Client: My target is a DUF982 domain-containing protein from Mesorhizobium: MQDQRFETPVRVALGKSGHTIYTVDRVAQAADILLNRWLASPGKKHTAARKACLSVLQRLGAVRHARKAFDEAAAEAGILVEHDPFG

My starting nanobody is: QVQLVESGGGVVQPGRSLRLSCAASGFISGINLMGWYRQAPGKQRELVARIDLRDGTTNYADSVKGRFTISRDNSKNTMYLQMNSLKPEDTAVYYCAARKYDPLGIEVFYWGQGTQVTVSS

Folding the sequences together gives this model.
């Protein structure tokens, strides 16, 4: 139930100098990052992403909408990573 | 969180050796894979060597097989890359990397800031 999976992962750089890359592929993971690991001041897209993730976790929203909202929040915060993963 | 600090880079002549070190600190419990990556000017970052910490299995890029050896010191949370018979083509910034999964199953990849290796006459 909690393992609602993104079609493709969203990668975000957290920590000092972006040296930590999180590969996020589930709604519950995205929600945890938004609530507990977000370092930037929450913006408009952050609030929208939290709502979208909550809706999916309550079985009321679409996973693809939550993924899009999370991607947009990461882009707003300047932490979205689109380069090739290593290893 | 995990911090990785590379050391041991420098300028050396072809045919010589260098040993790189990667010191891991912080919440290092649960790291299951470590490795070395390199990035030459104008090129993409590439895997050089990798060690699975669960069983000790190693993998090497074809371009370094037989010349480079990855190892670790269990007592010091330190990984090494022994680089023998260095060639100008090995010139790059070398990055230490580590992977673990957090309790929510998020794949977390850490890497350091890099150490320069230059092989030239």
């Amino acid at each position: 139930m909690q393992d609602q999976r993104f079609e493709t992962p969203v990668r975000v750089a957290l920590g000092k100098s972006g040296h930590t890359i999180y590969t996020v592929d589930r709604v519950a993971q995205a929600a945890d990052i938004l609530l507990n690991r977000w370092l930037a001041s929450p913006g408009k897209k952050h609030t929208a992403a939290r709502k979208a993730c909550l809706s999916v976790l309550q079985r009321l929203g679409a996973v693809r909408h939550a993924r899009k909202a999370f991607d947009e929040a990461a882009a707003e915060a300047g932490i979205l990573v689109e380069h090739d993963p290593f290893g | 969180q995990v911090q990785l600090v590379e050391s041991g880079g420098g300028v050396v002549q072809p045919g010589r050796s260098l040993r790189l070190s990667c010191a891991a600190s912080g919440f290092i419990s649960g790291i299951n894979l470590m490795g070395w990556y390199r990035q030459a000017p104008g090129k993409q970052r590439e895997l050089v060597a990798r060690i699975d910490l669960r069983d000790g299995t190693t993998n090497y890029a074809d371009s370094v097989k037989g010349r480079f050896t990855i190892s670790r010191d269990n007592s010091k949370n330190t990984m090494y890359l022994q680089m023998n018979s260095l060639k100008p083509e090995d010139t790059a910034v070398y990055y230490c990397a580590a992977r673990k999964y957090d309790p929510l199953g998020i794949e977390v990849f850490y890497w350091g800031q890099g150490t320069q290796v230059t092989v030239s006459s």

How does it sit?

Consultant: All structures and outcomes here are computed predictions, untested by experiment. Numbering is sequential along each chain, not an antibody scheme.

The binder's CDR3 loop runs alongside a target strand: Glu107, Phe109 and framework Trp111 form backbone hydrogen bonds with target Thr23, Ile21 and His19, respectively. Binder Asp102 forms a salt bridge with target Arg37, while binder Tyr37 and Phe109 rest against target Phe86.

Client: Each mutant edits the template, our best binder so far. True or false: Arg50Leu with Leu104Tyr strengthens binding.

Consultant: False; predicted binding gets much weaker. Arg50, in CDR2, has no steady contact, whereas Leu104 meets Gln29 and Asp32 on a target helix. Tyrosine may be too bulky there, but the mutant cannot be placed reliably.

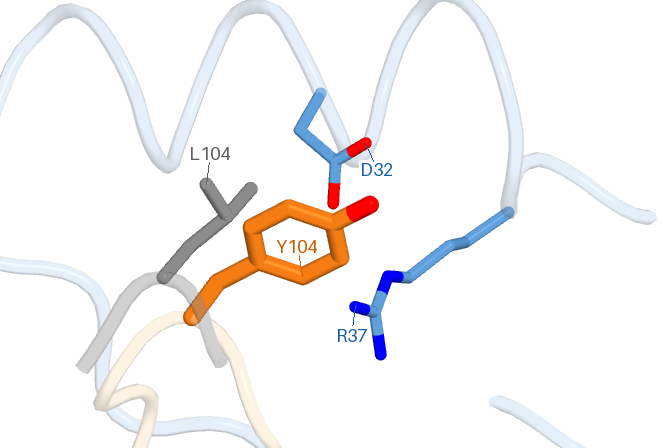
Leu104Tyr near target Asp32 and Arg37, with the old side chain gray, the new orange and target residues blue. Dashes in these pictures mark polar contacts in a single prediction; only those that persist from model to model count as bonds in the text.

Client: Does Ile106Leu with Val108Tyr favour binding or disfavour it?

Consultant: Strongly disfavours it, in the model. Both original residues lie against target Tyr22 and branch at the beta carbon, which suits an extended backbone. Losing that shape or adding bulk could explain why no convincing complex emerges.

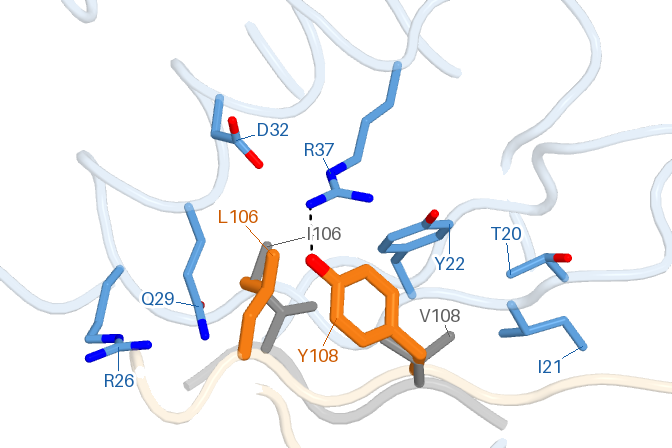
Ile106Leu and Val108Tyr around target Tyr22 and Gln29.

Client: Does Arg50Ser with Phe109Tyr weaken or strengthen the association?

Consultant: Weakens it, by prediction. Phe109 touches target Ile21 and Phe86, nonpolar neighbours that may accommodate an added hydroxyl poorly. The mutant's placement is uncertain, and either edit could be responsible.

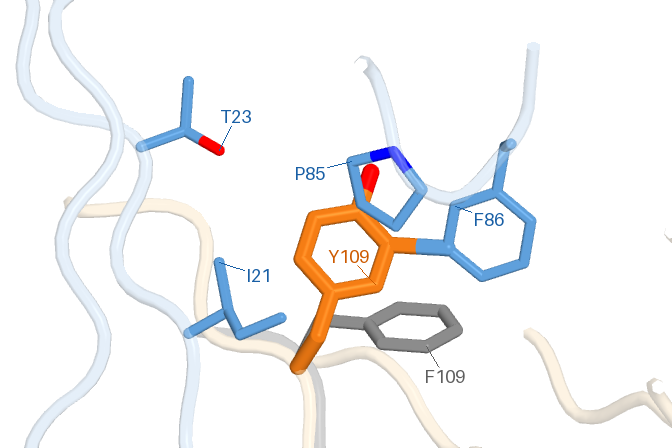
Phe109Tyr beside target Ile21 and Phe86.

Client: True or false: Asp102Glu with Val108Ala strengthens binding.

Consultant: True, predicted binding improves, and this becomes the template. The longer Glu102 keeps the salt bridge to target Arg37, the smaller Ala108 still touches target Tyr22, and binder Leu104 gains packing against target Gln29. Together the edits may let the loop settle better.

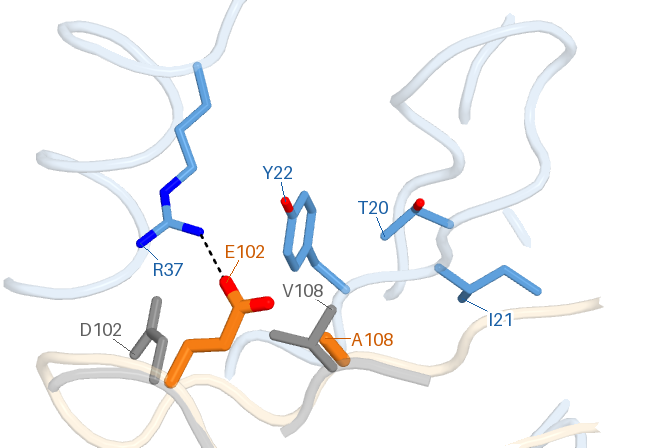
Asp102Glu and Val108Ala with target Arg37 and Tyr22.

Client: Does Leu33Phe with Phe109Gln favour binding or disfavour it?

Consultant: Favours it, the predictions say, so both carry forward. Gln109 keeps the backbone pairing and its contacts with target Ile21 and Phe86, while its amide adds a hydrogen bond to target Asp84. That plausibly helps, though neither edit is isolated. In CDR1, Phe33 loses leucine's contact with target Phe86; elsewhere, binder Glu107 gains a hydrogen bond to target Thr23.

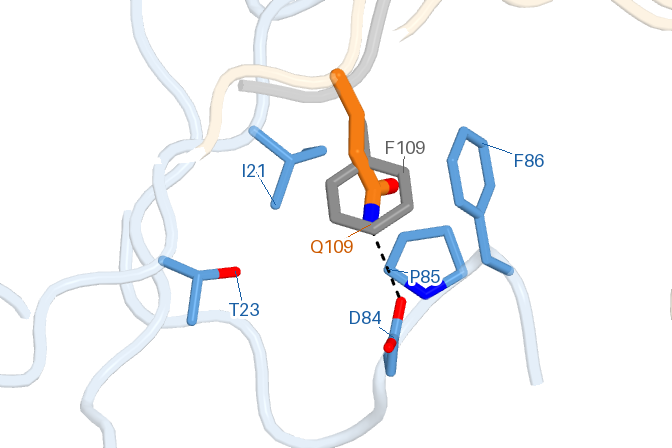
Phe109Gln among target Ile21, Asp84 and Phe86.

Client: Does Ala97Leu with Tyr110Phe weaken or strengthen the association?

Consultant: Greatly weakens it, as modelled. These CDR3 positions still touch target Phe86 and Thr20, respectively, but binder Gln109 loses its packing against target Ile21. The larger leucine may shift the fit, though the contacts hardly explain such a drop.

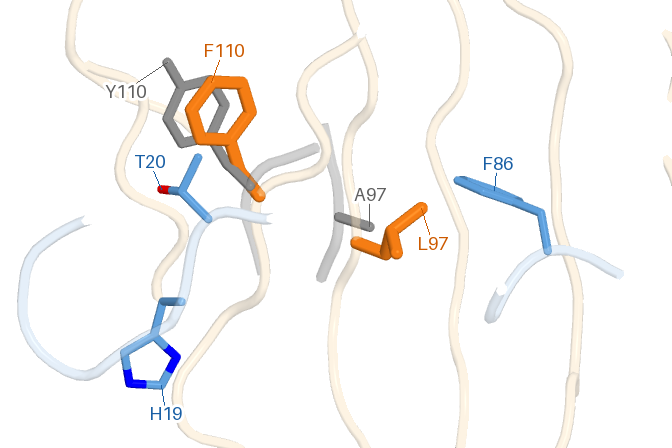
Ala97Leu and Tyr110Phe with target Phe86 and Thr20.

Client: True or false: Ile106Gln with Gln109Thr strengthens binding.

Consultant: False; expected binding falls sharply. Gln106 still meets target Tyr22 and Gln29, and Thr109 still bonds to target Asp84. However, the shorter threonine stops packing against target Ile21, and binder Glu107 loses a hydrogen bond to target Thr23, perhaps loosening the paired strands.

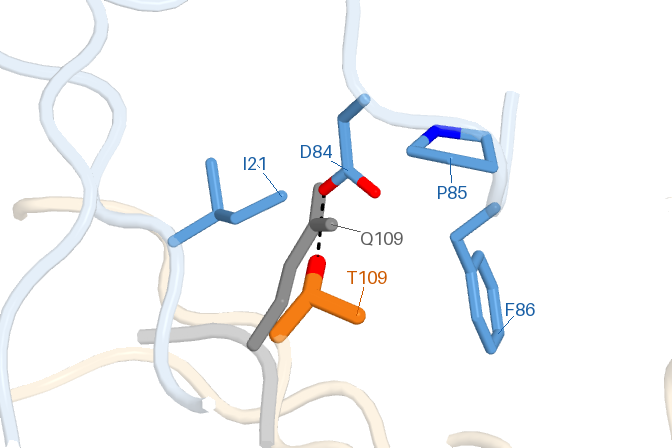
Gln109Thr near target Ile21 and Asp84.

Client: Does Phe33Ile with Gln109Asp favour binding or disfavour it?

Consultant: Disfavours it, by prediction. Asp109 replaces the hydrogen bond to target Asp84 with a nearby like charge. Repulsion may outweigh the gains, which include binder Ile33 touching target Phe86 and binder Arg99 forming a salt bridge with that same Asp84.

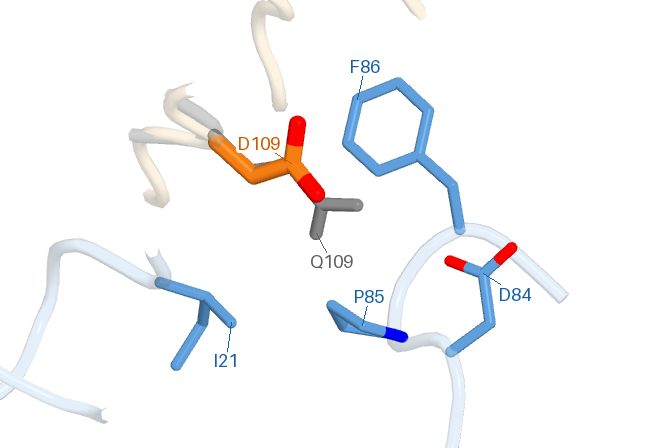
Gln109Asp beside target Asp84 and Phe86.

Client: Does Arg99Trp with Glu107Gln weaken or strengthen the association?

Consultant: The computed association is far weaker. In the template's CDR3, Arg99 leans on target Phe86 and Glu107 bonds to target Thr23. The bulky ring or either lost charge could matter, but there is no dependable structure to tell.

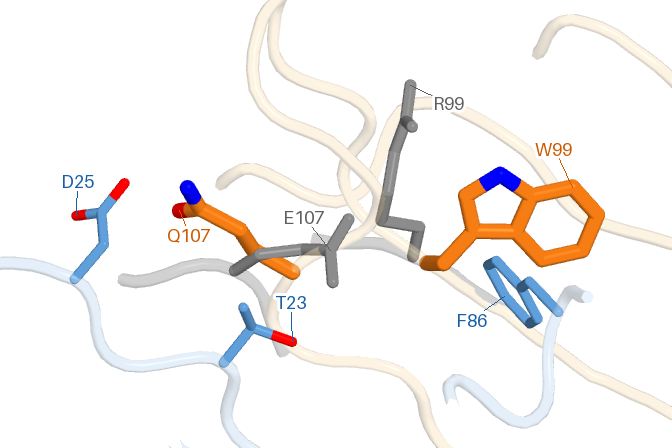
Arg99Trp and Glu107Gln overlaid on the template's pose, near target Phe86 and Thr23.

Client: True or false: Ile106His with Ala108Tyr strengthens binding.

Consultant: False; modelled binding gets much weaker, with no clear docking arrangement. Both positions contact target Tyr22 in the template, and two rings may crowd it. This echoes the earlier tyrosine at 108, also paired with an edit at 106.

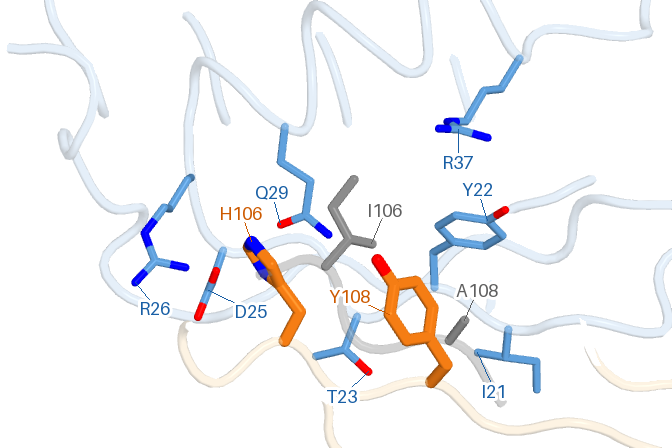
Ile106His and Ala108Tyr around target Tyr22 and Gln29.

Client: Does Glu107Tyr with Gln109Lys favour binding or disfavour it?

Consultant: Heavily disfavours it, in the predictions. The original residues hydrogen-bond to target Thr23 and Asp84. Lysine could in principle pair with that aspartate, but no trustworthy complex supports this; the edits may instead disturb the strand pairing.

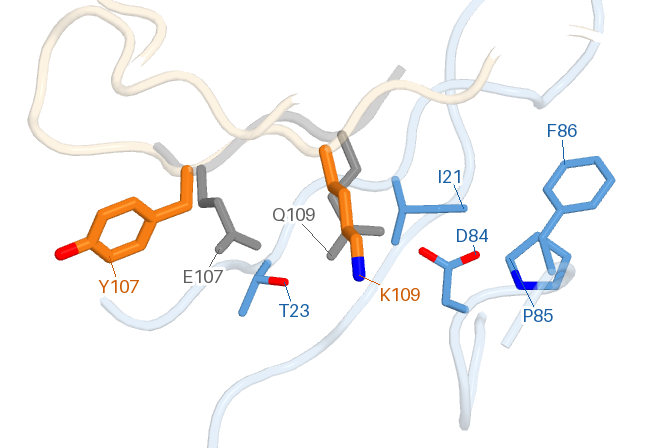
Glu107Tyr and Gln109Lys with target Thr23 and Asp84.

Client: Does Ser29Asp with Gln109Leu weaken or strengthen the association?

Consultant: Weakens it, as computed. Binder position 29, in CDR1, makes no lasting contact either way. Leu109 packs against target Ile21, Pro85 and Phe86, but its side chain cannot hydrogen-bond to target Asp84, suggesting that packing alone does not replace the amide.

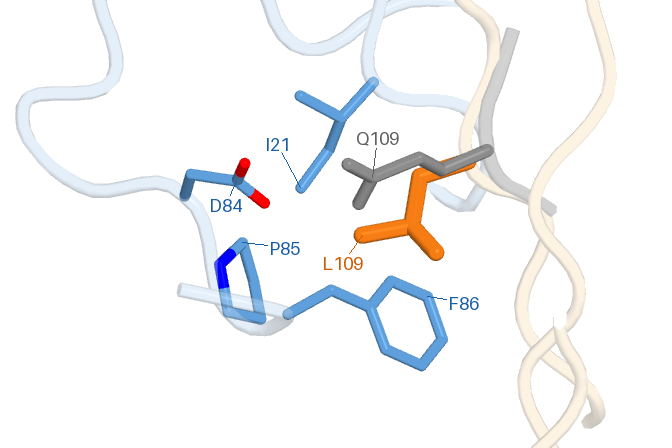
Gln109Leu among target Ile21, Asp84, Pro85 and Phe86.

Client: True or false: Ala97Ser with Arg99Lys strengthens binding.

Consultant: False; predicted binding drops steeply. Both positions lose contact with target Phe86, and binder Gln109 loses its bond to target Asp84 and its packing against target Ile21. Alanine's methyl and arginine's flat guanidinium may support the phenyl ring better than these seemingly conservative replacements.

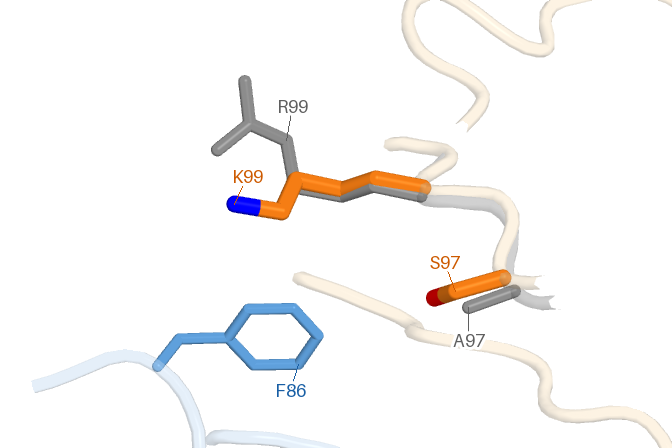
Ala97Ser and Arg99Lys beside target Phe86.

Client: Does Ala98Ser with Leu104Thr favour binding or disfavour it?

Consultant: Disfavours it, in the model. CDR3 position 98 only grazes target Phe86 either way. Thr104 gives up leucine's contacts with target Gln29 and Asp32 and merely brushes target Arg37, so lost reach to the helix is the likelier cause.

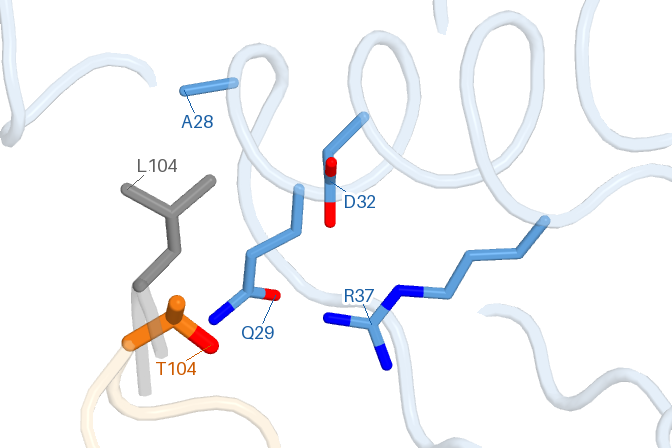
Leu104Thr near target Gln29, Asp32 and Arg37.

Client: Does Asn32Asp with Ile106Thr weaken or strengthen the association?

Consultant: Strengthens it, by prediction, making this the template. Thr106 keeps isoleucine's beta branching and its contacts with target Tyr22 and Gln29. Binder position 32, in CDR1, has no steady contact before or after, and binder Glu102 loses its salt bridge to target Arg37. The contacts leave the gain unexplained.

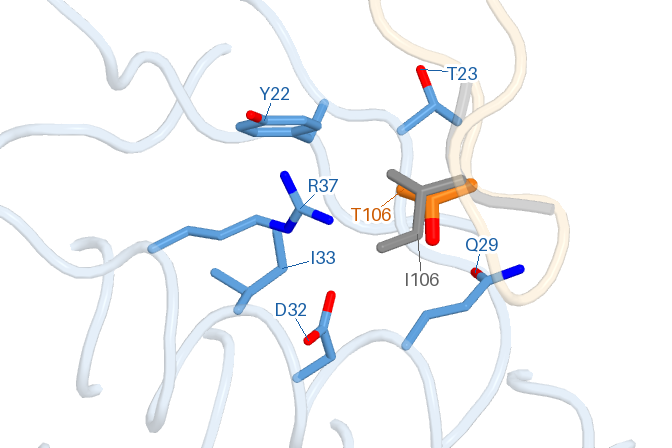
Ile106Thr beside target Tyr22 and Gln29.

Client: True or false: Phe33Tyr with Arg99Glu strengthens binding.

Consultant: False; computed binding is far weaker, and the binder's position is unresolved. In this template both Phe33 and Arg99 touch target Phe86. An added hydroxyl and a reversed charge may spoil that packing, especially with acidic target Asp84 nearby.

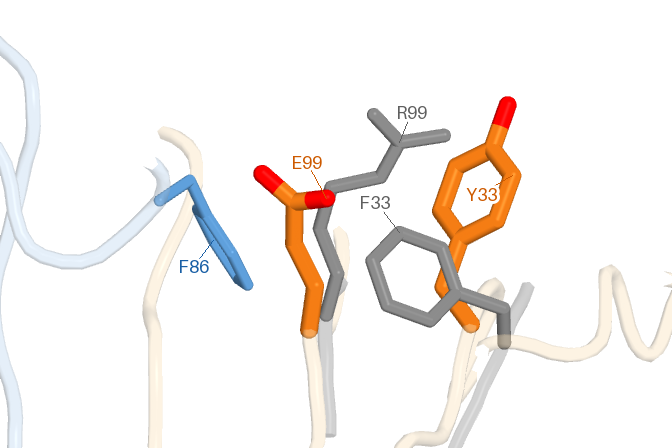
Phe33Tyr and Arg99Glu around target Phe86.

Client: Does Pro103Met with Glu107His favour binding or disfavour it?

Consultant: Strongly disfavours it, as modelled. Pro103 scarcely reaches target Arg37 but may stiffen CDR3, while histidine may not reproduce Glu107's bonding to target Thr23. Without a credible mutant complex, both ideas remain tentative.

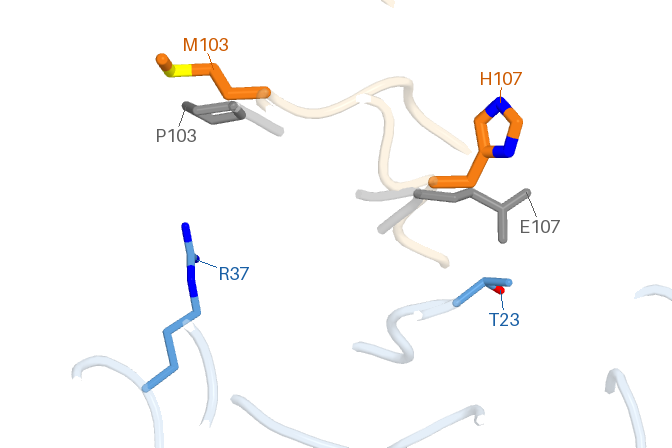
Pro103Met and Glu107His with target Arg37 and Thr23.

Client: Does Gln109Tyr with Tyr110Thr weaken or strengthen the association?

Consultant: Greatly weakens it, the predictions indicate. Tyr109 keeps the backbone pairing but loses the bond to target Asp84 and the packing against target Ile21 and Pro85. Thr110 trades aromatic packing on target Thr20 for a hydrogen bond, apparently too little to compensate.

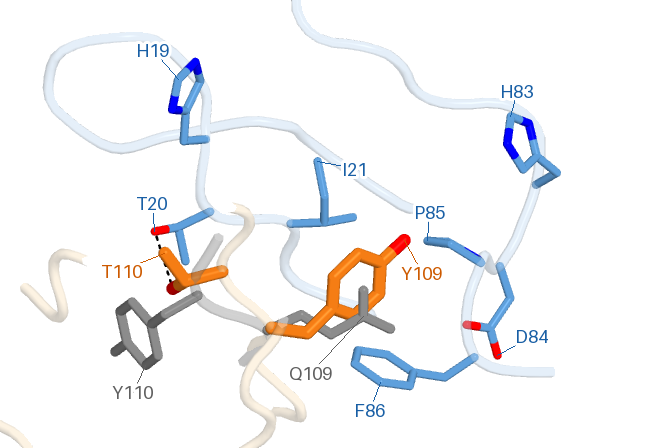
Gln109Tyr and Tyr110Thr near target Thr20, Ile21 and Asp84.

Client: Which design is best overall?

Consultant: The template carrying Asn32Asp, Leu33Phe, Asp102Glu, Ile106Thr, Val108Ala and Phe109Gln. It has a confidently modelled interface and is predicted to bind far better than the start.

Its sequence is: QVQLVESGGGVVQPGRSLRLSCAASGFISGIDFMGWYRQAPGKQRELVARIDLRDGTTNYADSVKGRFTISRDNSKNTMYLQMNSLKPEDTAVYYCAARKYEPLGTEAQYWGQGTQVTVSS

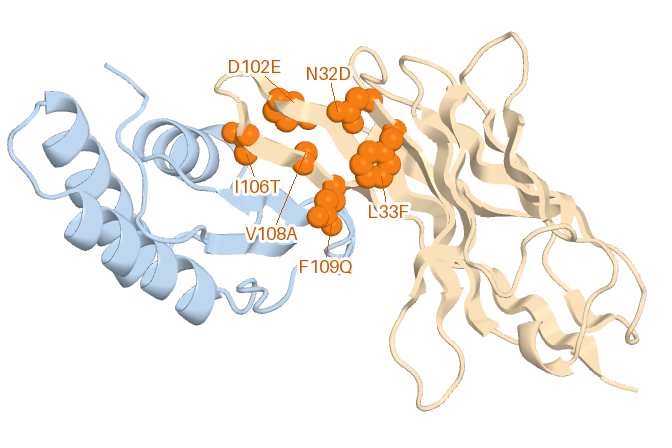
The final complex, with the target pale blue, the binder pale orange and side chains that differ from the start as orange spheres.

Client: What does this target want from a binder?

Consultant: The predictions favour backbone pairing from binder positions 107, 109 and 111 to target Thr23, Ile21 and His19. Along that stretch they prefer glutamate at 107, tyrosine at 110, and glutamine at 109, which combines packing with a hydrogen bond to target Asp84. Target Tyr22 seems to suit a beta-branched residue at binder position 106 and a small one at 108. Binder Leu104 covers the helix, while binder Phe33, Tyr37, Ala97, Arg99 and Trp111 surround target Phe86.

They argue against rings at binder positions 106 to 108, charge at 109, and replacing Ala97, Arg99 or Leu104. Because the edits come in pairs, each single-position preference remains an inference.